Side-chain changes in a minibinder against a LUD domain-containing protein

The starting design was a 71-residue minibinder, modelled with a short strand and the helices on either side of it lying against a LUD domain-containing protein from the Terrabacteria group. The target sequence may represent one domain of that protein. Every structure and every verdict on binding reported here came from computation, with no experimental measurement behind it.

Target sequence: MNDVHDQFTAAAELAGSRVHRLPGWTEVAELALDLATDGHVVVGPTLAGTHKAFADALGNRVRVPVSGSPAEVADAPVGVMHCPLAVVETGSTLVSEHMLGDRLVSMLSRTLLQIVASSALVASLDDVGEWLSAQQGAGYWALVTGPSRTADIERSLTIGVQGPQENHVILLEGT

Starting binder sequence: MKKYSFLKIIIKNILGKGTNLVLRSPIYKQRIKKKVDSITEEEFREIAREAGLDPDDPEVVELKKQLVKEF

This is the structural model for those sequences.
Amino acid sequence: MNDVHDQFTAAAELAGSRVHRLPGWTEVAELALDLATDGHVVVGPTLAGTHKAFADALGNRVRVPVSGSPAEVADAPVGVMHCPLAVVETGSTLVSEHMLGDRLVSMLSRTLLQIVASSALVASLDDVGEWLSAQQGAGYWALVTGPSRTADIERSLTIGVQGPQENHVILLEGT
Amino acid sequence: MKKYSFLKIIIKNILGKGTNLVLRSPIYKQRIKKKVDSITEEEFREIAREAGLDPDDPEVVELKKQLVKEF
């Protein structure tokens, strides 16, 4: 019987994502810097605010979009966001877009790294519905399933890219 | 009921009465349509009630048709 991490990985890879299992935020920073080569790493403002040590580990390569201008994200090869949930049945991740900078990172990054605790996998979209119903106040959320161009092969292929060209999901084992 | 918790979020979002949820994949279109096609009128009315909506509100009555048409 496959464990839930293997099941999520299979679904996410089928949708076109790459999945990494990493032990901690240091390894996430190393991966992000490696994927960015000599460019910047754009970090969603929610993640930067809640995980300061991660942003610090990126040093002078980090950018956090604060103005809401797409230009803050458009030239960076890698964006990083935290996801409160991942969904086994679809290989999807839930991201917060409450802040405009988070929305820009999730929509406009060429390569997006989505960080989810390995303990935050849920089985179904109805689990997401329950989770969202429990959140206080109005929110702004997105469900992301694979890279935009790979996951959207239908008769509407002429619509411009809406989301990352490469999608990576990082299952964070804890520290 | 958990079985329809995602659909409840979707219908509230369409009516502007709940949290905003953006779906970035065509897979959700197919899954929502499947769910809507599989439920009876009475089940839809119960889902609406559980979402805090009046199932006899004209906006809610039209919602099932919109879901089928949109998806």

The binder's strand, Asn20 to Leu23, and the adjoining Arg24 paired through backbone hydrogen bonds with the target segment from Gly139 to Leu143. From the binder's first helix, Phe6 lay against target Leu125, Asp126 and Leu143, and Ile9 against target Gly129 and Leu132. From its second helix, Tyr28 reached the same pair of leucines, Leu125 and Leu143. Salt bridges surrounded this largely nonpolar centre, linking binder Lys2, Arg24, Arg31 and Lys35 to target Asp127, Glu97, Glu89 and Asp126, respectively. Each new design was made by changing the best binder so far, called the incumbent, and was compared with it.

The first design carried Asn13→Ala, in the first helix, and was predicted to bind about as well as the start. Neither side chain made steady contact with the target. Elsewhere, binder Asn20 gained a hydrogen bond to the backbone of target Gly139, while binder Leu21 lost contact with target Leu132. Alanine generally suits a helix better than asparagine does, but no advantage appeared here, and the starting design remained the incumbent.

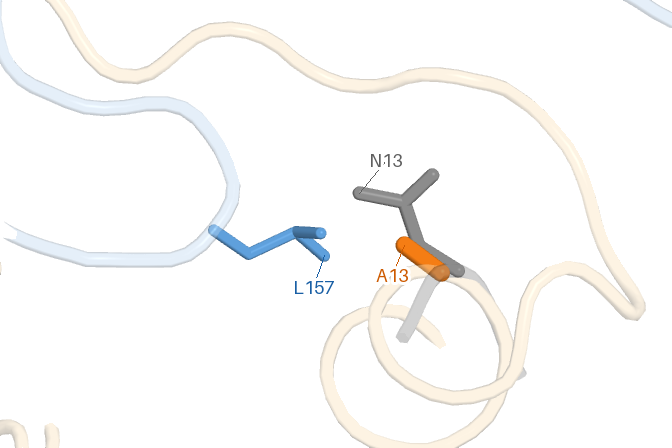
Binder Asn13→Ala near target Leu157, with the old side chain in gray, the new one in orange and the target in blue. Each close-up shows one of several predicted models, with close polar atoms joined by dashes; a bond that most other predictions lack is treated as absent in the text.

Tyr28→Phe, in the second helix, came out ahead in the prediction. The tyrosine had hydrogen-bonded to target Ser92 and Thr145 while resting against Leu125 and Leu143. Phenylalanine, which lacks the hydroxyl, gave up those bonds but packed against the same residues. A hydroxyl must shed water to enter an interface, and the bonds made here may not have repaid that cost, whereas the ring still covered the leucines. This design became the incumbent.

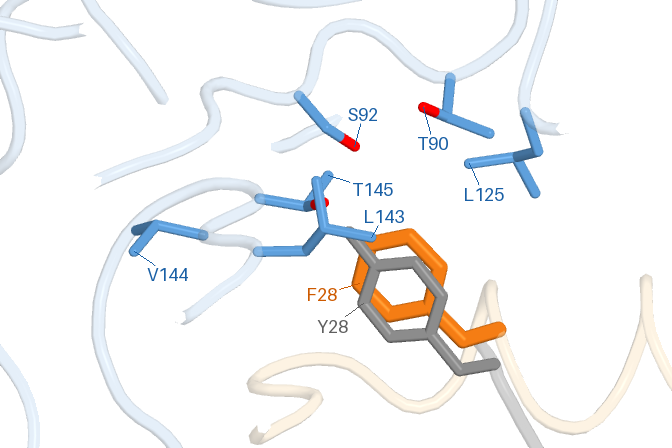
Binder Tyr28→Phe among target Ser92, Leu125, Leu143 and Thr145.

Combining Ile10→Tyr with Asn13→Ala, both in the first helix, gave a better predicted binder. Ile10 had only grazed target Leu157, and Asn13 target Thr158, and neither replacement made steady contact. Binder Asn20 gained a hydrogen bond to the backbone of target Gly139 and binder Phe28 reached target Thr90, while binder Ile14 and Leu21 lost contact with target Leu157 and Ala142, respectively. These shifts offered no clear explanation. The earlier neutral result for Ala13 hinted at a role for Tyr10, but that test used a different background, and Tyr10 was never tried alone. Both changes were carried forward.

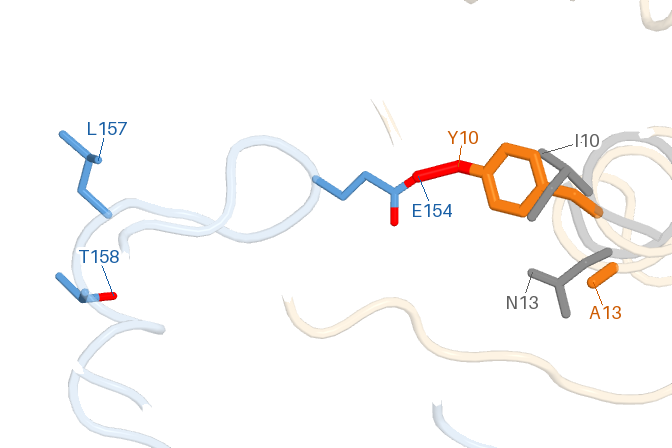
Binder Ile10→Tyr and Asn13→Ala, shown with target Glu154, Leu157 and Thr158.

The design with Ile9→Val and Lys69→Glu was predicted to bind more tightly than the incumbent. In the first helix, the shorter valine kept isoleucine's contacts with target Gly129 and Leu132 but no longer reached Ser133. Position 69, in the binder's fourth helix, had no steady target contact with either charge, and binder Phe28 lost its contact with target Thr90. Valine may have fitted more comfortably against the target helix, or the charge reversal may have acted indirectly, but the two effects could not be separated. The new incumbent included both changes.

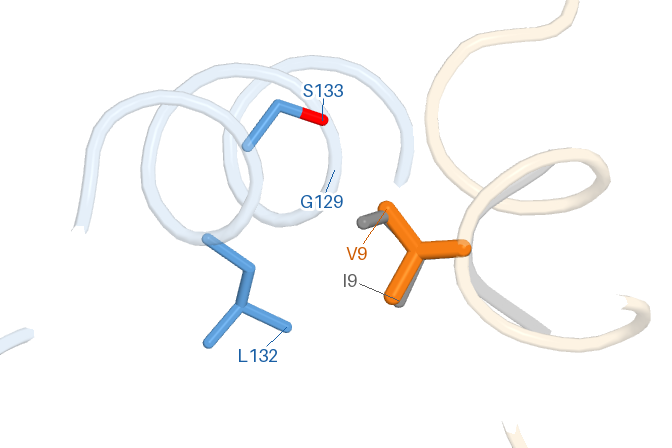
Binder Ile9→Val beside target Gly129, Leu132 and Ser133.

With Phe28→Asn, the design fell behind in the prediction. The small amide restored the hydrogen bonds to target Ser92 and Thr145 that tyrosine had made, and still touched Leu143, but it did not reach Leu125. Among several nearby shifts, binder Leu21 also lost contact with target Leu143. Since tyrosine and asparagine both formed these bonds and both fared worse than phenylalanine, nonpolar coverage appeared to be worth more than hydrogen bonding at this site. Phe28 was retained.

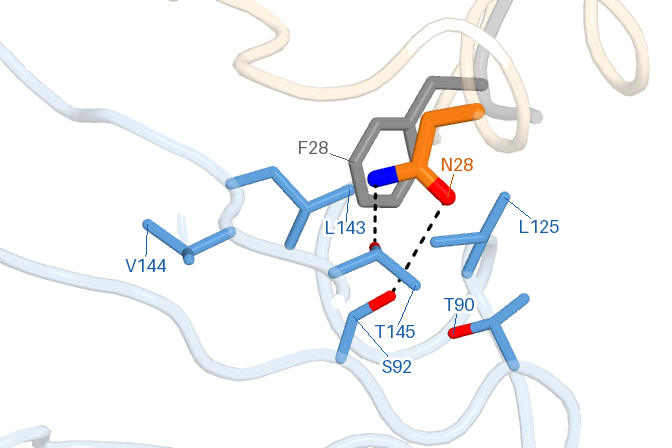
Binder Phe28→Asn among target Ser92, Leu125, Leu143 and Thr145.

Arg24→Ile, in the loop just after the strand, produced a poorer predicted binder. Arginine had formed a salt bridge with target Glu97, hydrogen-bonded to Ser106 and lain against Met107. Isoleucine kept only the backbone pairing with target Leu143, and binder Leu21 again lost contact with that leucine. A short, uncharged side chain could neither reach nor complement Glu97, which probably accounted for the loss. The change was discarded.

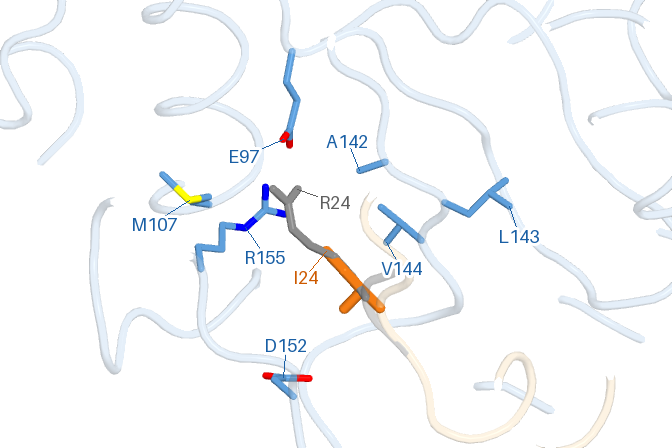
Binder Arg24→Ile with target Glu97, Met107, Leu143 and neighbouring residues.

The design carrying Leu7→Ile, in the first helix, was predicted to bind more weakly. Leucine had only brushed target Asp126, and isoleucine made no steady contact. Binder Phe6, Leu21 and Val22 lost packing against target Asp126, Leu143 and Ala142, respectively, although binder Ser5 and Ser25 gained hydrogen bonds to the target backbone. Isoleucine branches close to the backbone and may have altered how the helix sat, an indirect explanation that the contacts could not confirm. Leu7 stayed.

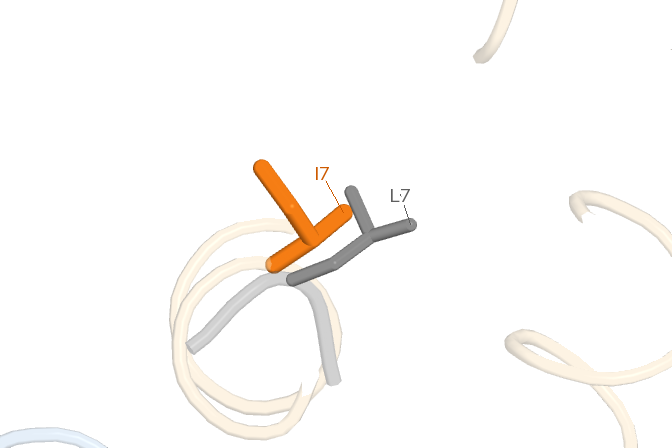
Binder Leu7→Ile, with no target residue close enough to be drawn.

Asn20→Arg, in the strand, left predicted binding essentially unchanged. Arginine preserved the backbone pairing with target Gly139 and Trp141 and the packing against Tyr140, losing only asparagine's additional hydrogen bond to the Gly139 backbone. The position seemed to contribute mainly through its main chain, which either residue could supply. With nothing gained, the incumbent stood.

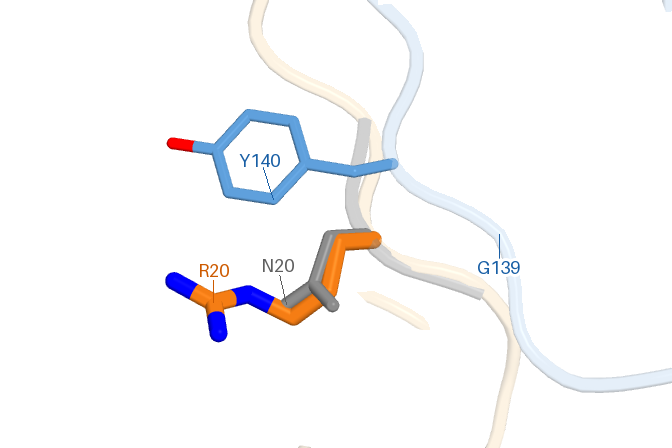
Binder Asn20→Arg beside target Gly139 and Tyr140.

Lys3→Arg, in the N-terminal loop, finished level with the incumbent in the prediction. Both side chains made only glancing contact with target Asp126. The exchange preserved the positive charge and created no salt bridge, consistent with a peripheral position. It was not adopted.

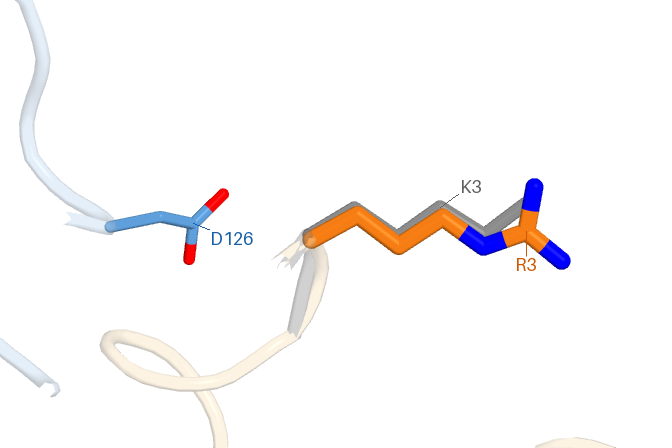
Binder Lys3→Arg near target Asp126.

Leu23→His and Phe28→His together came out far behind in the prediction. At the end of the strand, Leu23 had packed against target Leu143, which His23 scarcely touched. His28 still lay against target Leu125, Leu143 and Thr145 but lost Ser92. Binder Arg24 also lost its hydrogen bond to target Ser106, and binder Ile27 and Arg31 lost packing, despite some new contacts at either end of the strand. Placing polar rings beside the target's leucines plausibly weakened the nonpolar centre, though the share due to each histidine was unknown. Neither was kept.

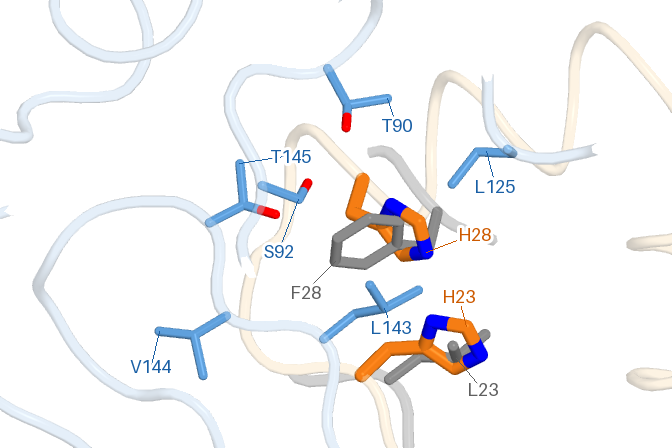
Binder Leu23→His and Phe28→His around target Ser92, Leu125, Leu143 and Thr145.

Pro26→Ala, near the start of the second helix, yielded a poorer predicted binder. In the incumbent the proline had no steady target contact, and alanine came only marginally within reach of target Asp152. Farther along the helix, binder Ile27 lost contact with target Thr90, and binder Arg31 with target Leu125. Proline restricts the backbone and often suits the first turn of a helix, so it may have helped to position these residues. It was retained.

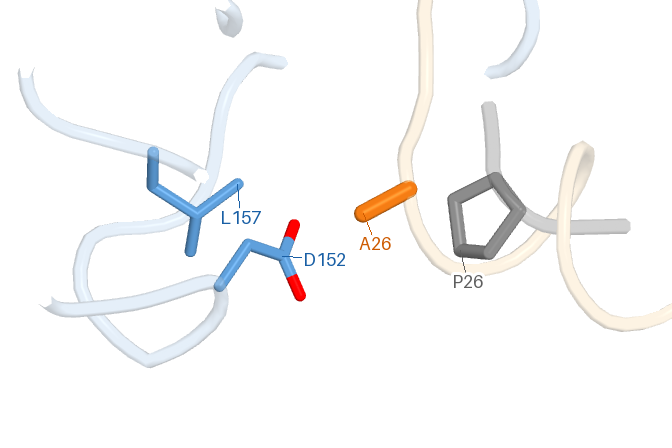
Binder Pro26→Ala near target Asp152 and Leu157.

For Arg24→Met, the prediction was weaker binding. Methionine kept the backbone pairing with target Leu143 and packed against Leu143, Val144 and Arg155, but arginine's contacts with target Glu97, Ser106 and Met107 were gone. A long, flexible side chain thus failed to replace arginine even when it found new packing, which suggested that charge mattered more than length alone. The incumbent was unchanged.

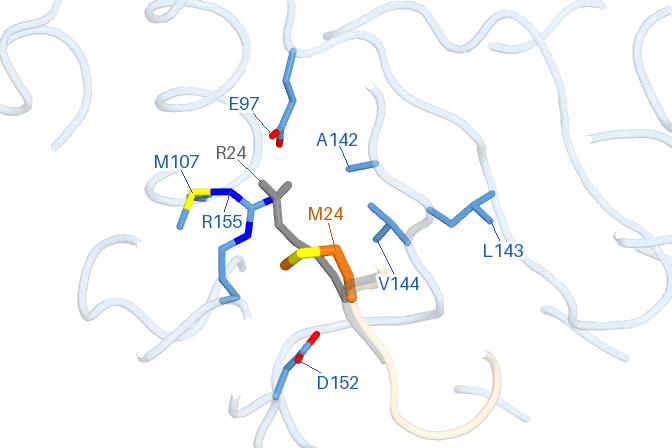
Binder Arg24→Met with target Glu97, Met107, Leu143, Val144 and Arg155.

A design pairing Lys2→Arg with Arg24→Ile came out behind in the prediction. In the N-terminal loop, Lys2 had formed a salt bridge with target Asp127 and lain against Asp126 and Glu130, whereas Arg2 lost the bridge and only skimmed the other two. Ile24 paired with the backbone of target Leu143 and Thr145 and packed against Val144 and Ile153, but again lacked the bridge to Glu97. Because Ile24 alone had already been unfavorable, the result did not establish a separate cost for Arg2. Both changes were dropped.

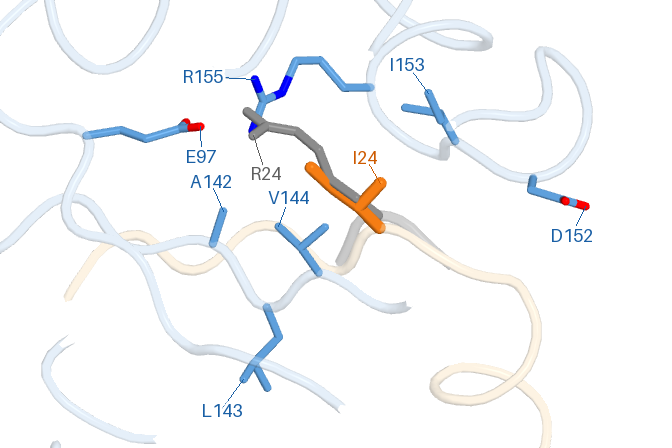
Binder Arg24→Ile with target Glu97, Leu143, Val144 and Ile153.

Arg24→Lys was predicted to bind about as tightly as the incumbent. Lysine kept the salt bridge with target Glu97 and the backbone pairing with Leu143, and it touched Ala142 while giving up Ser106 and Met107. Set beside the isoleucine and methionine results, this pointed to a positive charge reaching Glu97 as the important feature, with arginine's other side-chain contacts apparently dispensable. Arg24 remained in place.

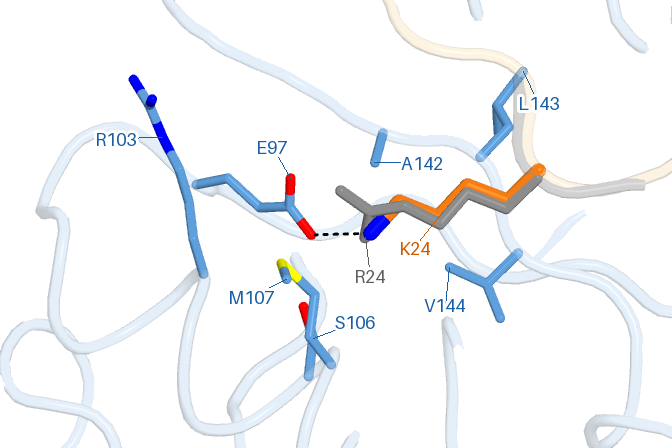
Binder Arg24→Lys with target Glu97, Ser106, Met107, Ala142 and Leu143.

The combination of Phe6→Tyr and Asn20→Glu was a much poorer predicted binder. Tyr6 kept its contact with target Leu125 and the backbone hydrogen bond to Asp126, but lost phenylalanine's packing against Asp126 and Leu143. Glu20 preserved the strand pairing and the contact with target Tyr140, losing the same Gly139 bond that Arg20 had lost without penalty. New hydrogen bonds from binder Ser5 did not compensate. The added hydroxyl may have been poorly accommodated beside the leucines, but a negative charge at position 20 could also have contributed, and neither change was tested alone. The incumbent was kept.

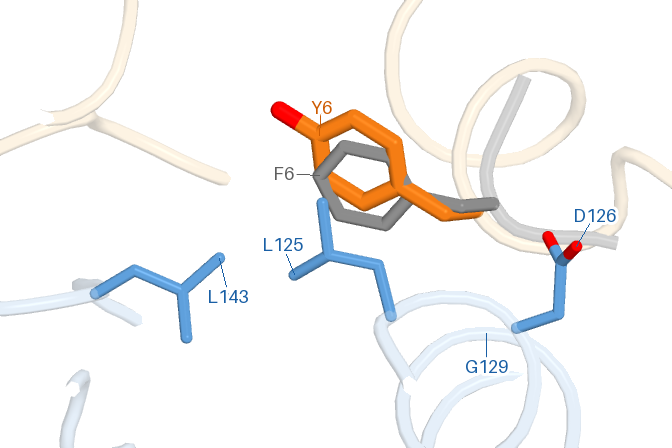
Binder Phe6→Tyr among target Leu125, Asp126, Gly129 and Leu143.

Lys29→Met, in the second helix, was predicted to bind more weakly. Neither residue made steady contact with the target, although binder Lys2, far away in the sequence, lost its salt bridge with target Asp127. Removing a positive charge might have reduced attraction to the acidic residues around the site, but the local contacts did not explain the result. Lys29 was preserved.

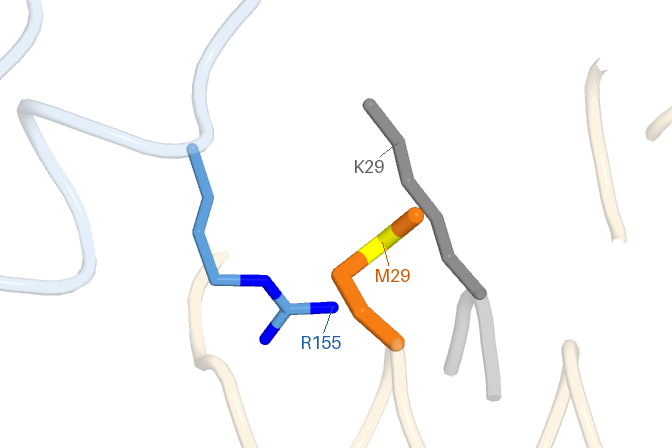
Binder Lys29→Met near target Arg155.

With Phe6→Gln and Phe28→Leu, the design landed far behind in the prediction. Both phenylalanines had covered target Leu125 and Leu143, one from each flanking helix. Their replacement left no reliably placed complex, so new contacts could not be assigned. Exchanging one ring for a polar amide and the other for a smaller aliphatic side chain probably undermined the nonpolar centre, although neither change could be blamed individually. Both were discarded.

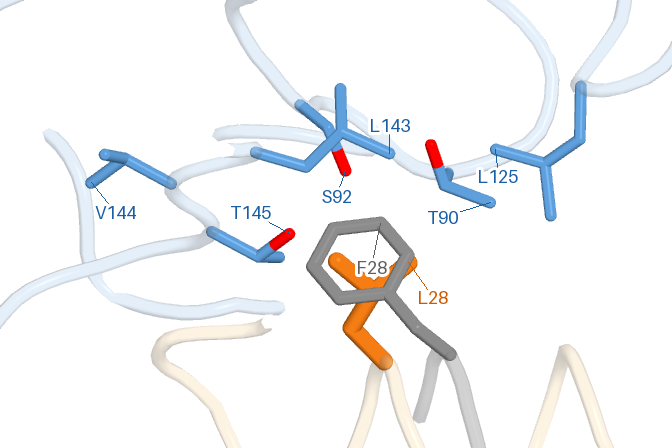
Binder Phe28→Leu with target Ser92, Leu125, Leu143 and Thr145.

The best design overall therefore carried Ile9→Val, Ile10→Tyr, Asn13→Ala, Tyr28→Phe and Lys69→Glu. It was a far better predicted binder than the start, and its interface was modelled with confidence.

Final binder sequence: MKKYSFLKVYIKAILGKGTNLVLRSPIFKQRIKKKVDSITEEEFREIAREAGLDPDDPEVVELKKQLVEEF

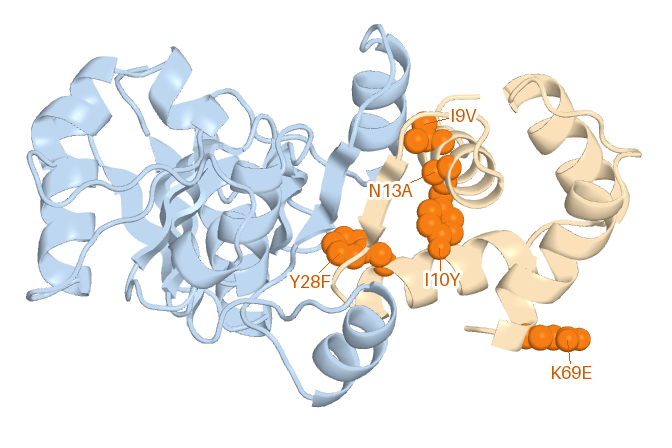
The whole final complex, with the target in pale blue, the binder in pale orange and the side chains that differ from the start as orange spheres.

Taken together, the predictions favored a binder that paired its backbone, from position 20 to 24, with target Gly139 to Leu143 and covered target Leu125 and Leu143 with nonpolar side chains. Phenylalanine at binder position 28 had the most direct support, with Phe6, Leu21 and Leu23 completing that surface and a small nonpolar residue, Val9, facing target Gly129 and Leu132. Position 24 called for a long, positively charged side chain, arginine or lysine, to reach target Glu97. The best design also kept binder Lys2, Arg31 and Lys35 opposite target acids, while positions 3, 13 and 20 each tolerated a substitution. The predictions disfavored polar groups at position 28, even when they formed hydrogen bonds, and uncharged residues at position 24. Polar replacements at positions 6 and 23 were also suspect, though seen only in combination with other changes. Finally, they favored keeping binder Leu7, Pro26 and Lys29, whose replacement weakened predicted binding despite their having little or no direct contact with the target.